User: The target is a peptidylprolyl isomerase.

Target sequence: MGVTKETITPGNGTNYPKPGDTVTMHYTGTLENGKKFDSSRDRNEYFVTKIGVGKVIKGWDEGVPQMSLGERAKLTITPDYGYGAAGVGNGLIPGNATLIFDVELIKIN

Starting minibinder: DEDFEKTFREIAKKFPKEMAEKYEKPFQYYKKRAKDSPVDRGKLSMFLHLMDNVARDLARKARENQ

The predicted pose of the binder on its target:
């Protein structure tokens, strides 16, 4: 229940984001069936946000602090840690969807 | 930015009318819930980010097809 992290490429194992930190990331988000719904990599633009403080979905707020600087990981996020029963609508993310994010932690602060 | 309504309307202008209308109901749902829930505020923030990304992708693809 929540978020599970599977490391793809290890980070430095010493620097982890803390609540309130600004993180710079790349991500690709897919549904369980493999359908991509968004990717910062497709735009060739980093995503920058504060983490751990309710500016992103709960699965990121809990999953990204488990990553060390430079790590690339797969976060598997249950619906309640994602967009819940409501989804996004418009067919992009259905209700009760498990979300899979391939996330790379580029920079902390 | 705590003015989620203003942000939504600015992003919605980037879409054809029919496409923008499909975001209205989920936006209102998350906006209502975000007042009482930090978790739902996070959902709303990422919803708006995702919506804006879709708009930007549409514009990029239009330029690439020229």
């Amino acid at each position: 229940m929540g978020v599970t992290k599977e490391t793809i490429t290890p980070g430095n194992g010493t620097n982890y984001p803390k609540p309130g930190d600004t993180v710079t990331m790349h991500y690709t988000g897919t549904l369980e069936n493999g359908k991509k719904f968004d990717s910062s990599r497709d735009r060739n633009e980093y995503f920058v946000t504060k983490i751990g403080v309710g500016k992103v979905i709960k699965g990121w707020d809990e999953g990204v602090p488990q990553m060390s600087l430079g790590e690339r990981a797969k976060l598997t996020i249950t619906p309640d840690y994602g967009y819940g029963a409501a989804g996004v609508g418009n067919g992009l993310i259905p209700g009760n969807a498990t979300l899979i994010f391939d996330v790379e932690l580029i920079k902390i602060n | 930015d705590e003015d989620f309504e203003k942000t939504f309307r600015e992003i919605a202008k980037k879409f054809p009318k029919e496409m923008a209308e499909k975001y209205e109901k989920p936006f209102q749902y998350y906006k209502k819930r975000a007042k009482d829930s930090p978790v739902d505020r996070g959902k709303l923030s990422m919803f708006l980010h995702l919506m804006d990304n879709v708009a930007r992708d549409l514009a990029r693809k239009a330029r690439e097809n020229q």

All structures and outcomes here are computational predictions, not laboratory measurements. What does H49N do in the binder?

Reply: H49N is predicted to be neutral, so the starting design remains the current lead. Binder His49, in helix 3, hydrogen-bonds to target Tyr27 and rests against target Phe47, whereas asparagine only grazes them. The hydrogen bond from binder Tyr23 to target Asn90 also disappears, suggesting that neither bond is essential.

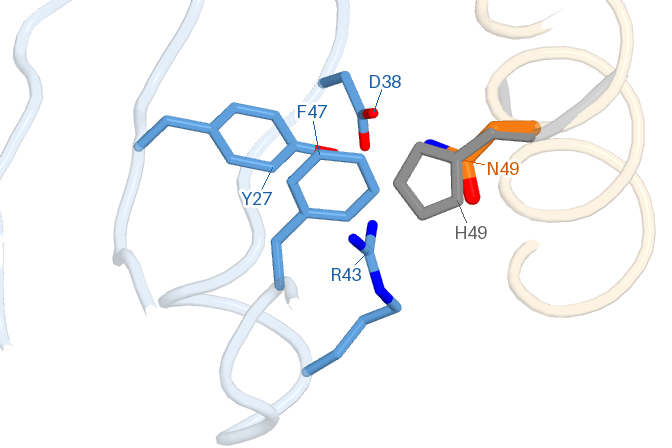
H49N, with the old side chain in gray, the new one in orange, and target Tyr27, Asp38, Arg43 and Phe47 in blue. Dashes in these pictures mark polar contacts in a single prediction; some don't hold up in repeat predictions, and the text doesn't count them.

User: What about G42D + R60I?

Reply: This pair is predicted to be strongly deleterious. In helix 3, binder Gly42 makes a backbone-to-backbone hydrogen bond with target Gly54, while binder Arg60 has no stable contact. The mutant cannot be placed reliably on the target. Such a close backbone approach may leave no room for aspartate, though the two effects are not separated.

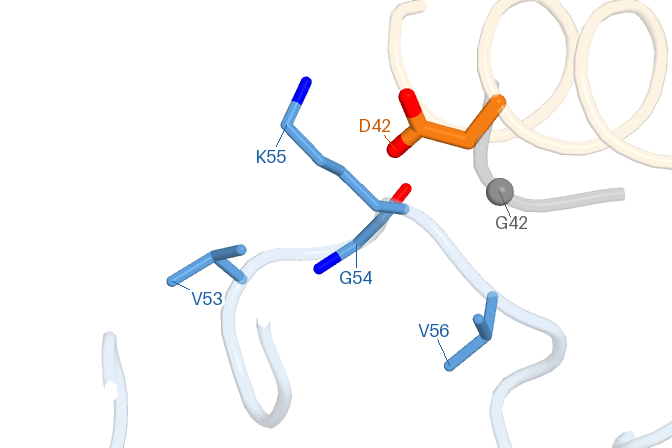
G42D beside target Val53, Gly54, Lys55 and Val56.

User: How does G42Y + K43M fare?

Reply: It is predicted to be strongly deleterious, and no dependable binding mode emerges. In the current lead, binder Lys43 lies against target Tyr83. Methionine removes its charge, and tyrosine adds a bulky ring where binder Gly42 meets the target backbone. Crowding is plausible, but either mutation could contribute.

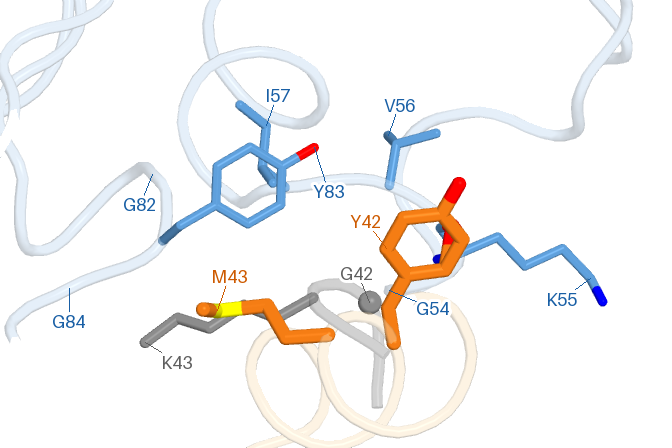
G42Y + K43M with target Gly54, Lys55, Ile57 and Tyr83.

User: And S45E + L50M?

Reply: That design is predicted to be deleterious. On helix 3, binder Ser45 touches target Lys55, and binder Leu50 nestles among target Phe37, Asp38, Val88, Leu92 and Ile93. Glutamate could in principle pair with the lysine, and methionine is still hydrophobic, but the modelled complex is too uncertain to show what goes amiss.

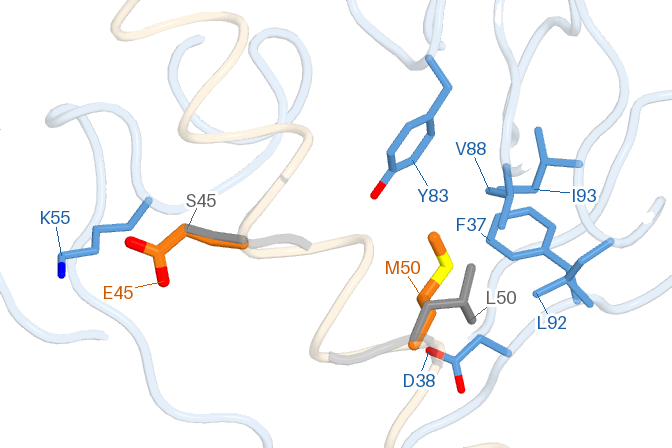
S45E + L50M with target Phe37, Lys55, Val88, Leu92 and Ile93.

User: What happens with P26D?

Reply: P26D is predicted to be strongly beneficial and becomes the current lead. Binder Pro26, in helix 2, only brushes target Gly89. Aspartate hydrogen-bonds to that residue's backbone and sits against target Val88. Elsewhere, binder Met19, Met46 and Val54 gain contacts with target Asn90, Phe101 and Leu92, respectively, although binder Tyr23 loses its hydrogen bond to target Asn90 and binder Tyr30 leaves target Ala86. The new bond probably anchors this target loop, and removing proline may also relieve strain in the helix.

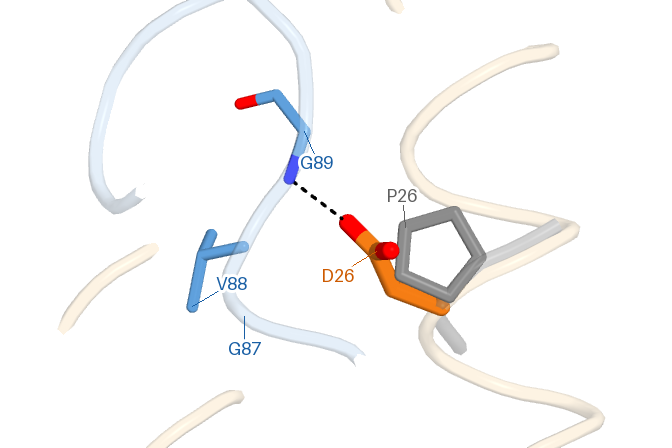
P26D next to target Gly87, Val88 and Gly89.

User: What does P38K + D52N do on top of that?

Reply: The combination is predicted to be beneficial, and both mutations are carried forward. In helix 3, binder Pro38 scarcely reaches target Gly54, while the longer lysine lies along target Val53 and Gly54. Binder Tyr30 also gains packing against target Tyr83. Binder residue 52 has no persistent contact either way, so the visible gain is at position 38, but an indirect contribution from D52N remains possible.

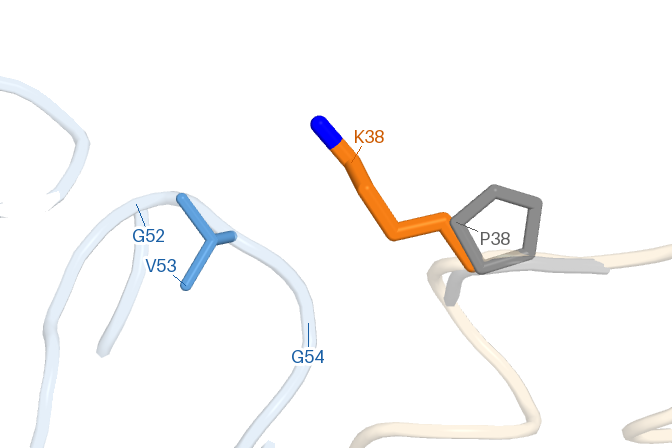
P38K beside target Gly52, Val53 and Gly54.

User: How about K22H?

Reply: K22H is predicted to be neutral, leaving the current lead unchanged. Binder Lys22, in helix 2, leans on target Asn90. Histidine keeps that contact and adds a hydrogen bond, which may do little more than replace bonds to water.

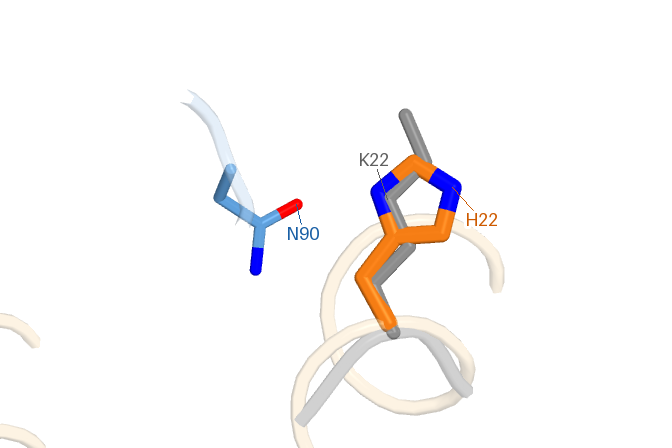
K22H with target Asn90.

User: What is the effect of Y23S?

Reply: It is predicted to be deleterious. The ring of binder Tyr23, in helix 2, lies against target Asn90, which serine hardly reaches. Binder Met19 also loses its packing and backbone hydrogen bond to that asparagine, and binder Val54 parts from target Leu92. The ring seems to support contacts beyond its own.

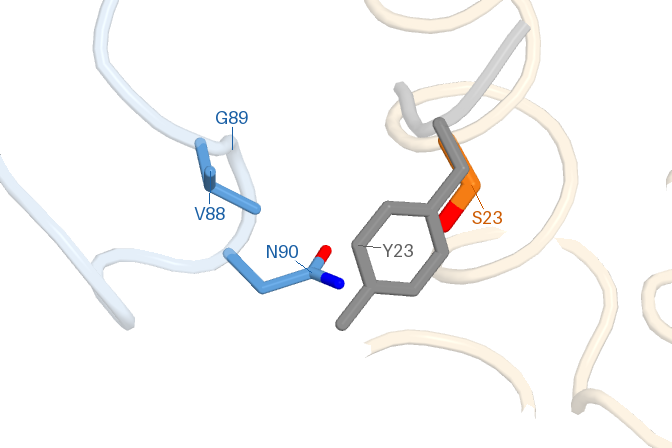
Y23S near target Val88, Gly89 and Asn90.

User: And K22Q + G42L?

Reply: This design is predicted to be strongly deleterious. It alters binder residues that meet target Asn90 and Gly54, and yields no trustworthy complex. Aspartate, tyrosine and leucine at binder position 42 all accompany large losses, which points to a need for glycine, although each comes with a second mutation.

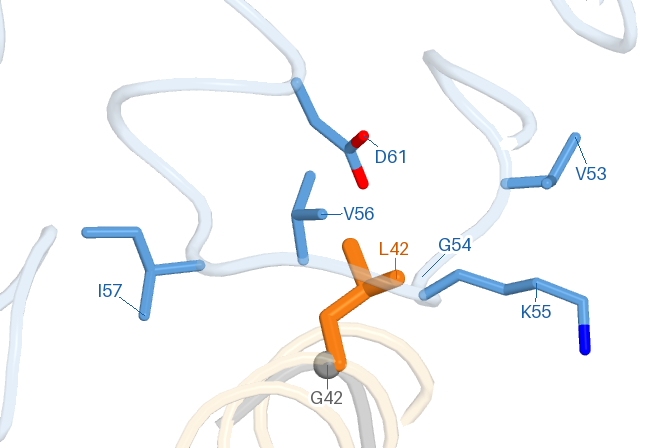
G42L laid onto the earlier design's pose, with target Val53, Gly54, Lys55, Val56, Ile57 and Asp61.

User: What does F47R do?

Reply: F47R is predicted to be strongly deleterious. Binder Phe47, in helix 3, makes a hydrophobic contact with target Val88. Arginine still touches it, reaches target Tyr83 and hydrogen-bonds to the backbone of target Gly87, but binder Met19 and Tyr23 lose their hold on target Asn90. Replacing the ring may change how this loop sits against helix 2, outweighing the local gains.

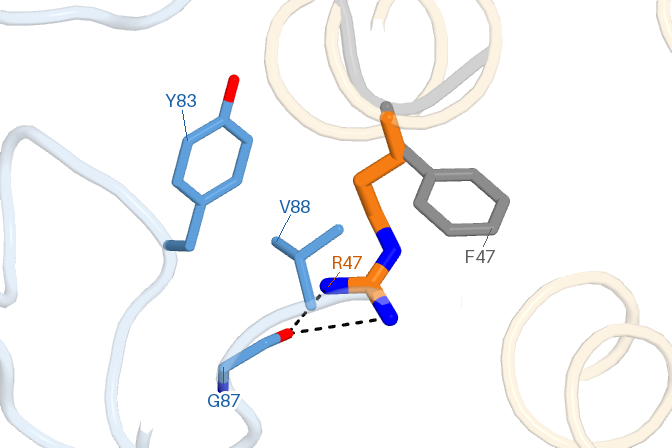
F47R with target Tyr83, Gly87 and Val88.

User: How does K31R compare?

Reply: The mutation is predicted to be neutral and is not kept. Neither side chain at this helix 2 position engages the target consistently, and the positive charge is preserved. A salt bridge from binder Glu2 to target Lys55 disappears at no apparent cost.

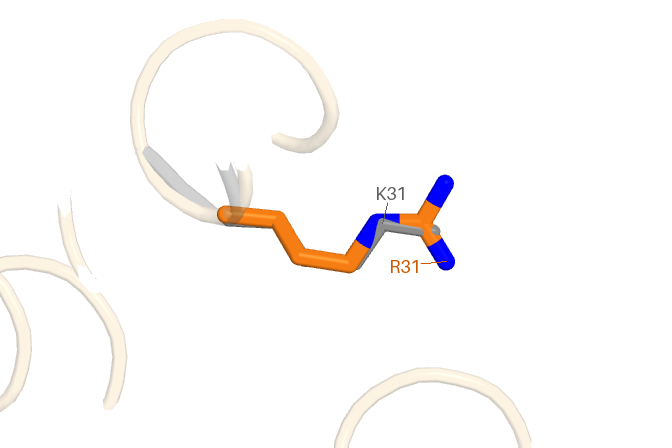
K31R, with no target residue close enough to be drawn.

User: What about N53R + R56N?

Reply: Together they are predicted to be strongly deleterious. In helix 3, binder Asn53 hydrogen-bonds to target Tyr27 and Asp38, and binder Arg56 forms a salt bridge with target Glu45. The new Arg53 pairs with target Asp38, but gives up the bond to target Tyr27 and sits near the like charge of target Arg43. Binder Asn56 makes no lasting contact. Disruption of this polar network probably explains the decline, with each mutation's share unknown.

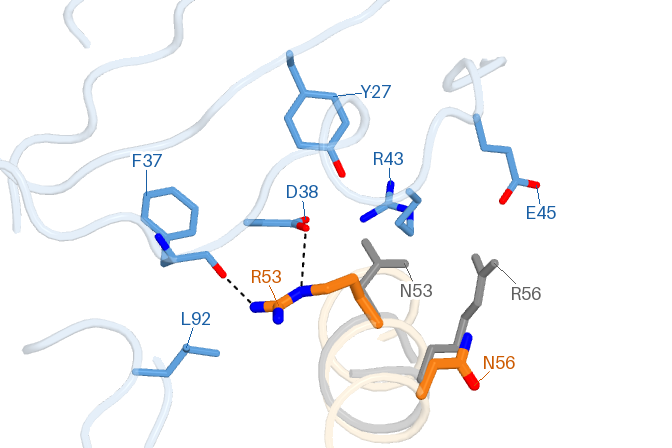
N53R + R56N with target Tyr27, Asp38, Arg43 and Glu45.

User: And H49R + L50M?

Reply: That pair is predicted to be strongly deleterious. Binder Arg49 stays against target Phe47 but trades the hydrogen bond to target Tyr27 for one to the backbone of target Val48. Binder Met50 keeps target Tyr83 while shifting from target Asp38, Val88 and Leu92 to Phe37 and Ile93. Binder Asn53 also loses its bond to target Tyr27. Both designs containing L50M decline, so branched leucine may fit better, though neither isolates it.

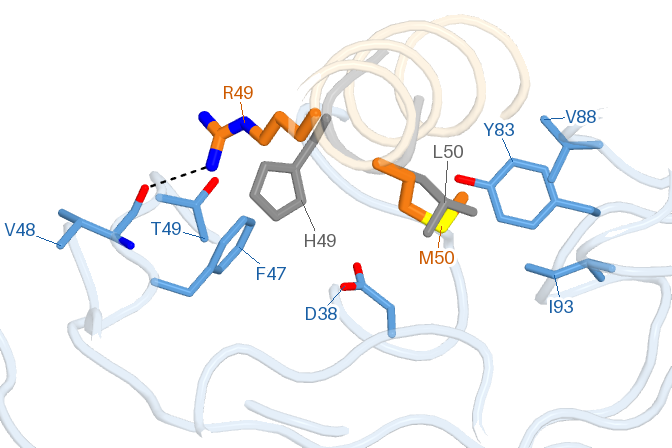
H49R + L50M with target Asp38, Phe47, Val48, Tyr83, Val88 and Ile93.

User: What comes of K22H + D40F?

Reply: It is predicted to be beneficial, and both mutations join the current lead. Binder His22 adds a hydrogen bond to target Asn90, while binder residue 40, in helix 3, has no regular target contact before or after. Binder Lys43 gains hydrogen bonds to the backbone of target Asp80 and Gly82, and binder Tyr30 loses its packing against target Tyr83. Since K22H alone is neutral, D40F appears to matter, by itself or with histidine, perhaps by freeing binder Lys43 from a nearby negative charge.

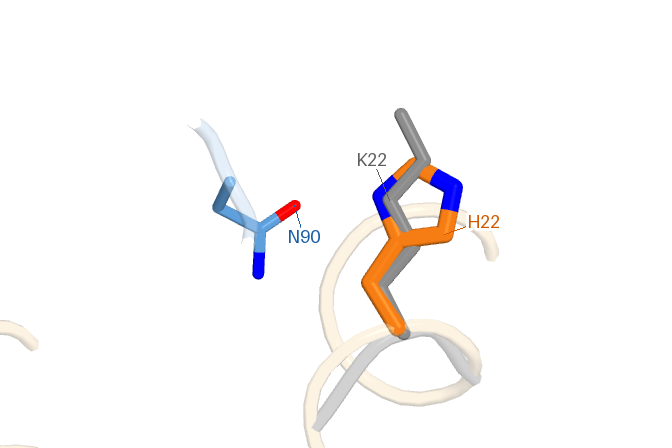
K22H beside target Asn90.

User: How does K43I + F47V turn out?

Reply: This design is predicted to be deleterious. Both new side chains touch target Tyr83, and binder Val47 retains target Val88, but isoleucine cannot make lysine's hydrogen bonds to the target backbone. Binder Met19 and Tyr23 also detach from target Asn90, as with F47R. Losing the amine, the ring or both could be responsible.

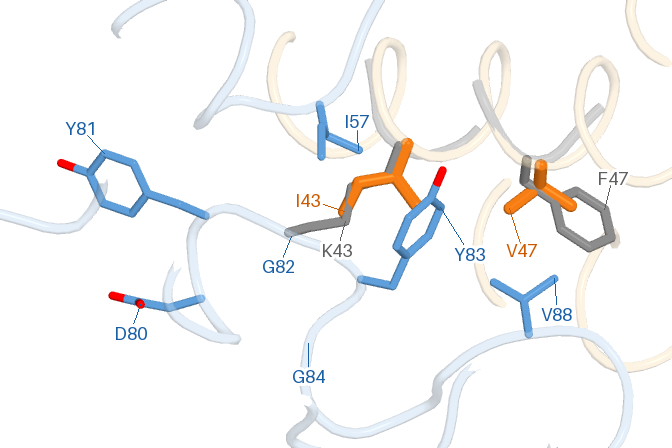
K43I + F47V with target Asp80, Gly82, Tyr83 and Val88.

User: What about Y23L?

Reply: Y23L is predicted to be strongly deleterious. Leucine gives up tyrosine's contact with target Asn90 and merely skims target Gly89, while binder Met19 and His22 lose their hydrogen bonds to that asparagine. Hydrophobicity alone apparently cannot substitute for tyrosine's flat ring.

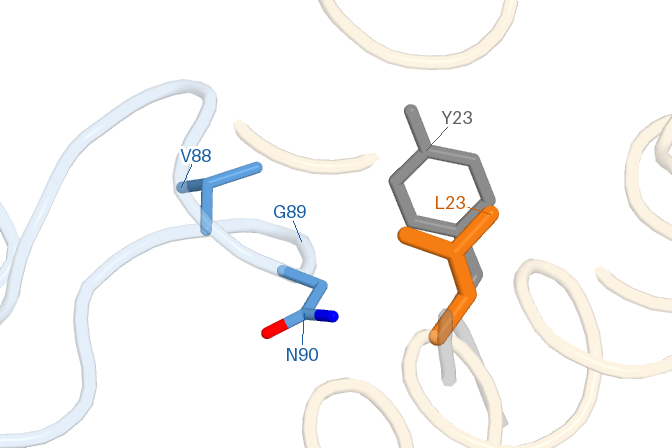
Y23L near target Val88, Gly89 and Asn90.

User: And K43R + H49N?

Reply: The pair is predicted to be neutral, so the current lead stands. Binder Arg43 preserves the hydrogen bonds to the backbone of target Asp80 and Gly82 and also touches target Tyr83, suggesting that either positively charged donor serves. Binder Asn49 stays against target Phe47 without bonding to target Tyr27. Other contacts shift, including binder Val39 leaving target Lys58, with little net effect.

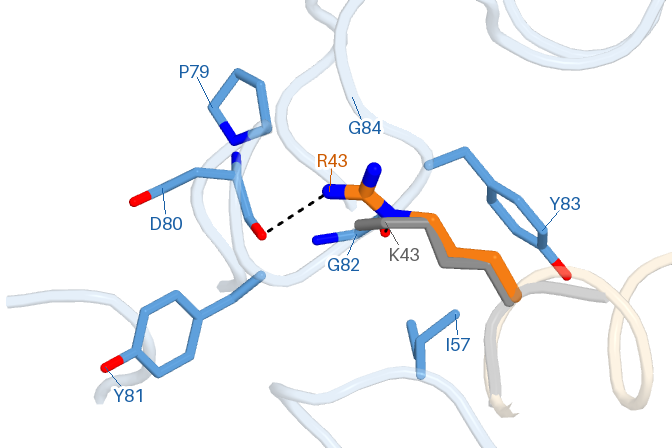
K43R with target Asp80, Tyr81, Gly82 and Tyr83.

User: What does Y23G do?

Reply: It is predicted to be deleterious. Without a side chain, binder residue 23 no longer meets target Asn90. Binder Met19 loses that residue too, and binder Asp26 moves off target Val88. This again suggests a supporting role for the ring, though the contacts do not clearly explain why leucine fares worse than glycine.

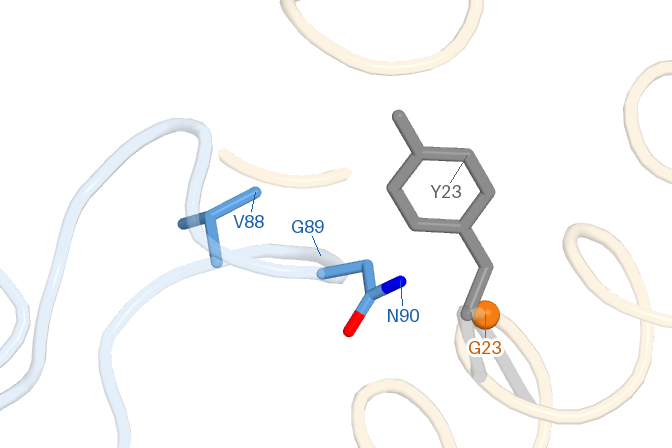
Y23G near target Val88, Gly89 and Asn90.

User: How about M46Q + R56K?

Reply: This combination is predicted to be neutral and is not adopted. Binder Met46, in helix 3, occupies a pocket lined by target Val56, Ile57, Trp60 and Phe101. Glutamine loses the latter two but lies against target Tyr83 and hydrogen-bonds to the backbone of target Ile57, which may compensate. Binder Lys56 keeps the salt bridge to target Glu45 without the close approach to target Arg43, so the mutations could also offset each other.

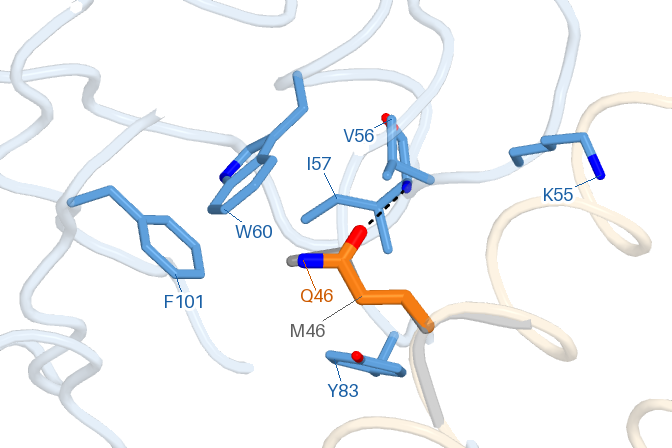
M46Q among target Val56, Ile57, Trp60, Tyr83 and Phe101.

User: Which design is best overall, and what does this target want from a binder?

Reply: The best carries K22H + P26D + P38K + D40F + D52N. Together these are predicted to be strongly beneficial relative to the start, and the interface is modelled with confidence.

Final sequence: DEDFEKTFREIAKKFPKEMAEHYEKDFQYYKKRAKDSKVFRGKLSMFLHLMNNVARDLARKARENQ

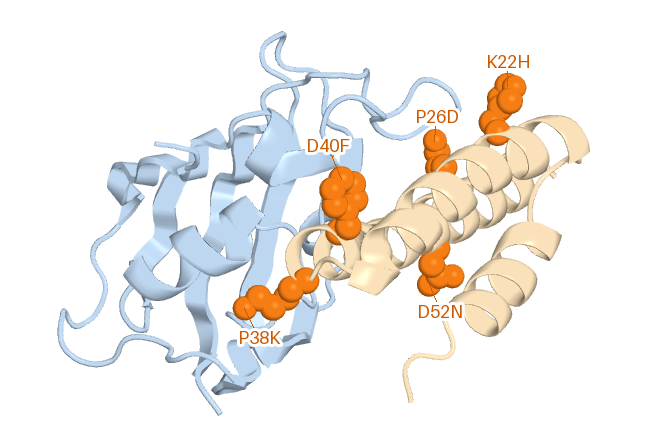
The whole final complex, with the target in pale blue, the binder in pale orange and side chains that differ from the start as orange spheres.

On binder helix 2, the predictions favor a grip on the target loop from Val88 to Asn90. The clearest evidence supports aspartate at position 26, bonding to the loop's backbone, and tyrosine at 23, lying against target Asn90 alongside binder Met19 and His22.

On binder helix 3, where the evidence comes mostly from paired mutations, they favor lysine at 38 to reach target Val53, glycine at 42 for the close backbone approach, and lysine or arginine at 43 to donate hydrogen bonds. Binder Met46, Phe47 and Leu50 form the hydrophobic center, although glutamine at 46 is tolerated alongside R56K. At the polar edge, they favor asparagine at 53 for target Tyr27 and Asp38, and a positive charge at 56 for target Glu45. Binder position 49 accepts histidine or asparagine, and binder Phe40 may help indirectly.

The predictions argue against replacing binder Tyr23 or Phe47, adding a side chain at 42, or putting longer residues at 50 and 53. They disfavor a new hydrogen bond or salt bridge that comes at the expense of the surrounding contacts.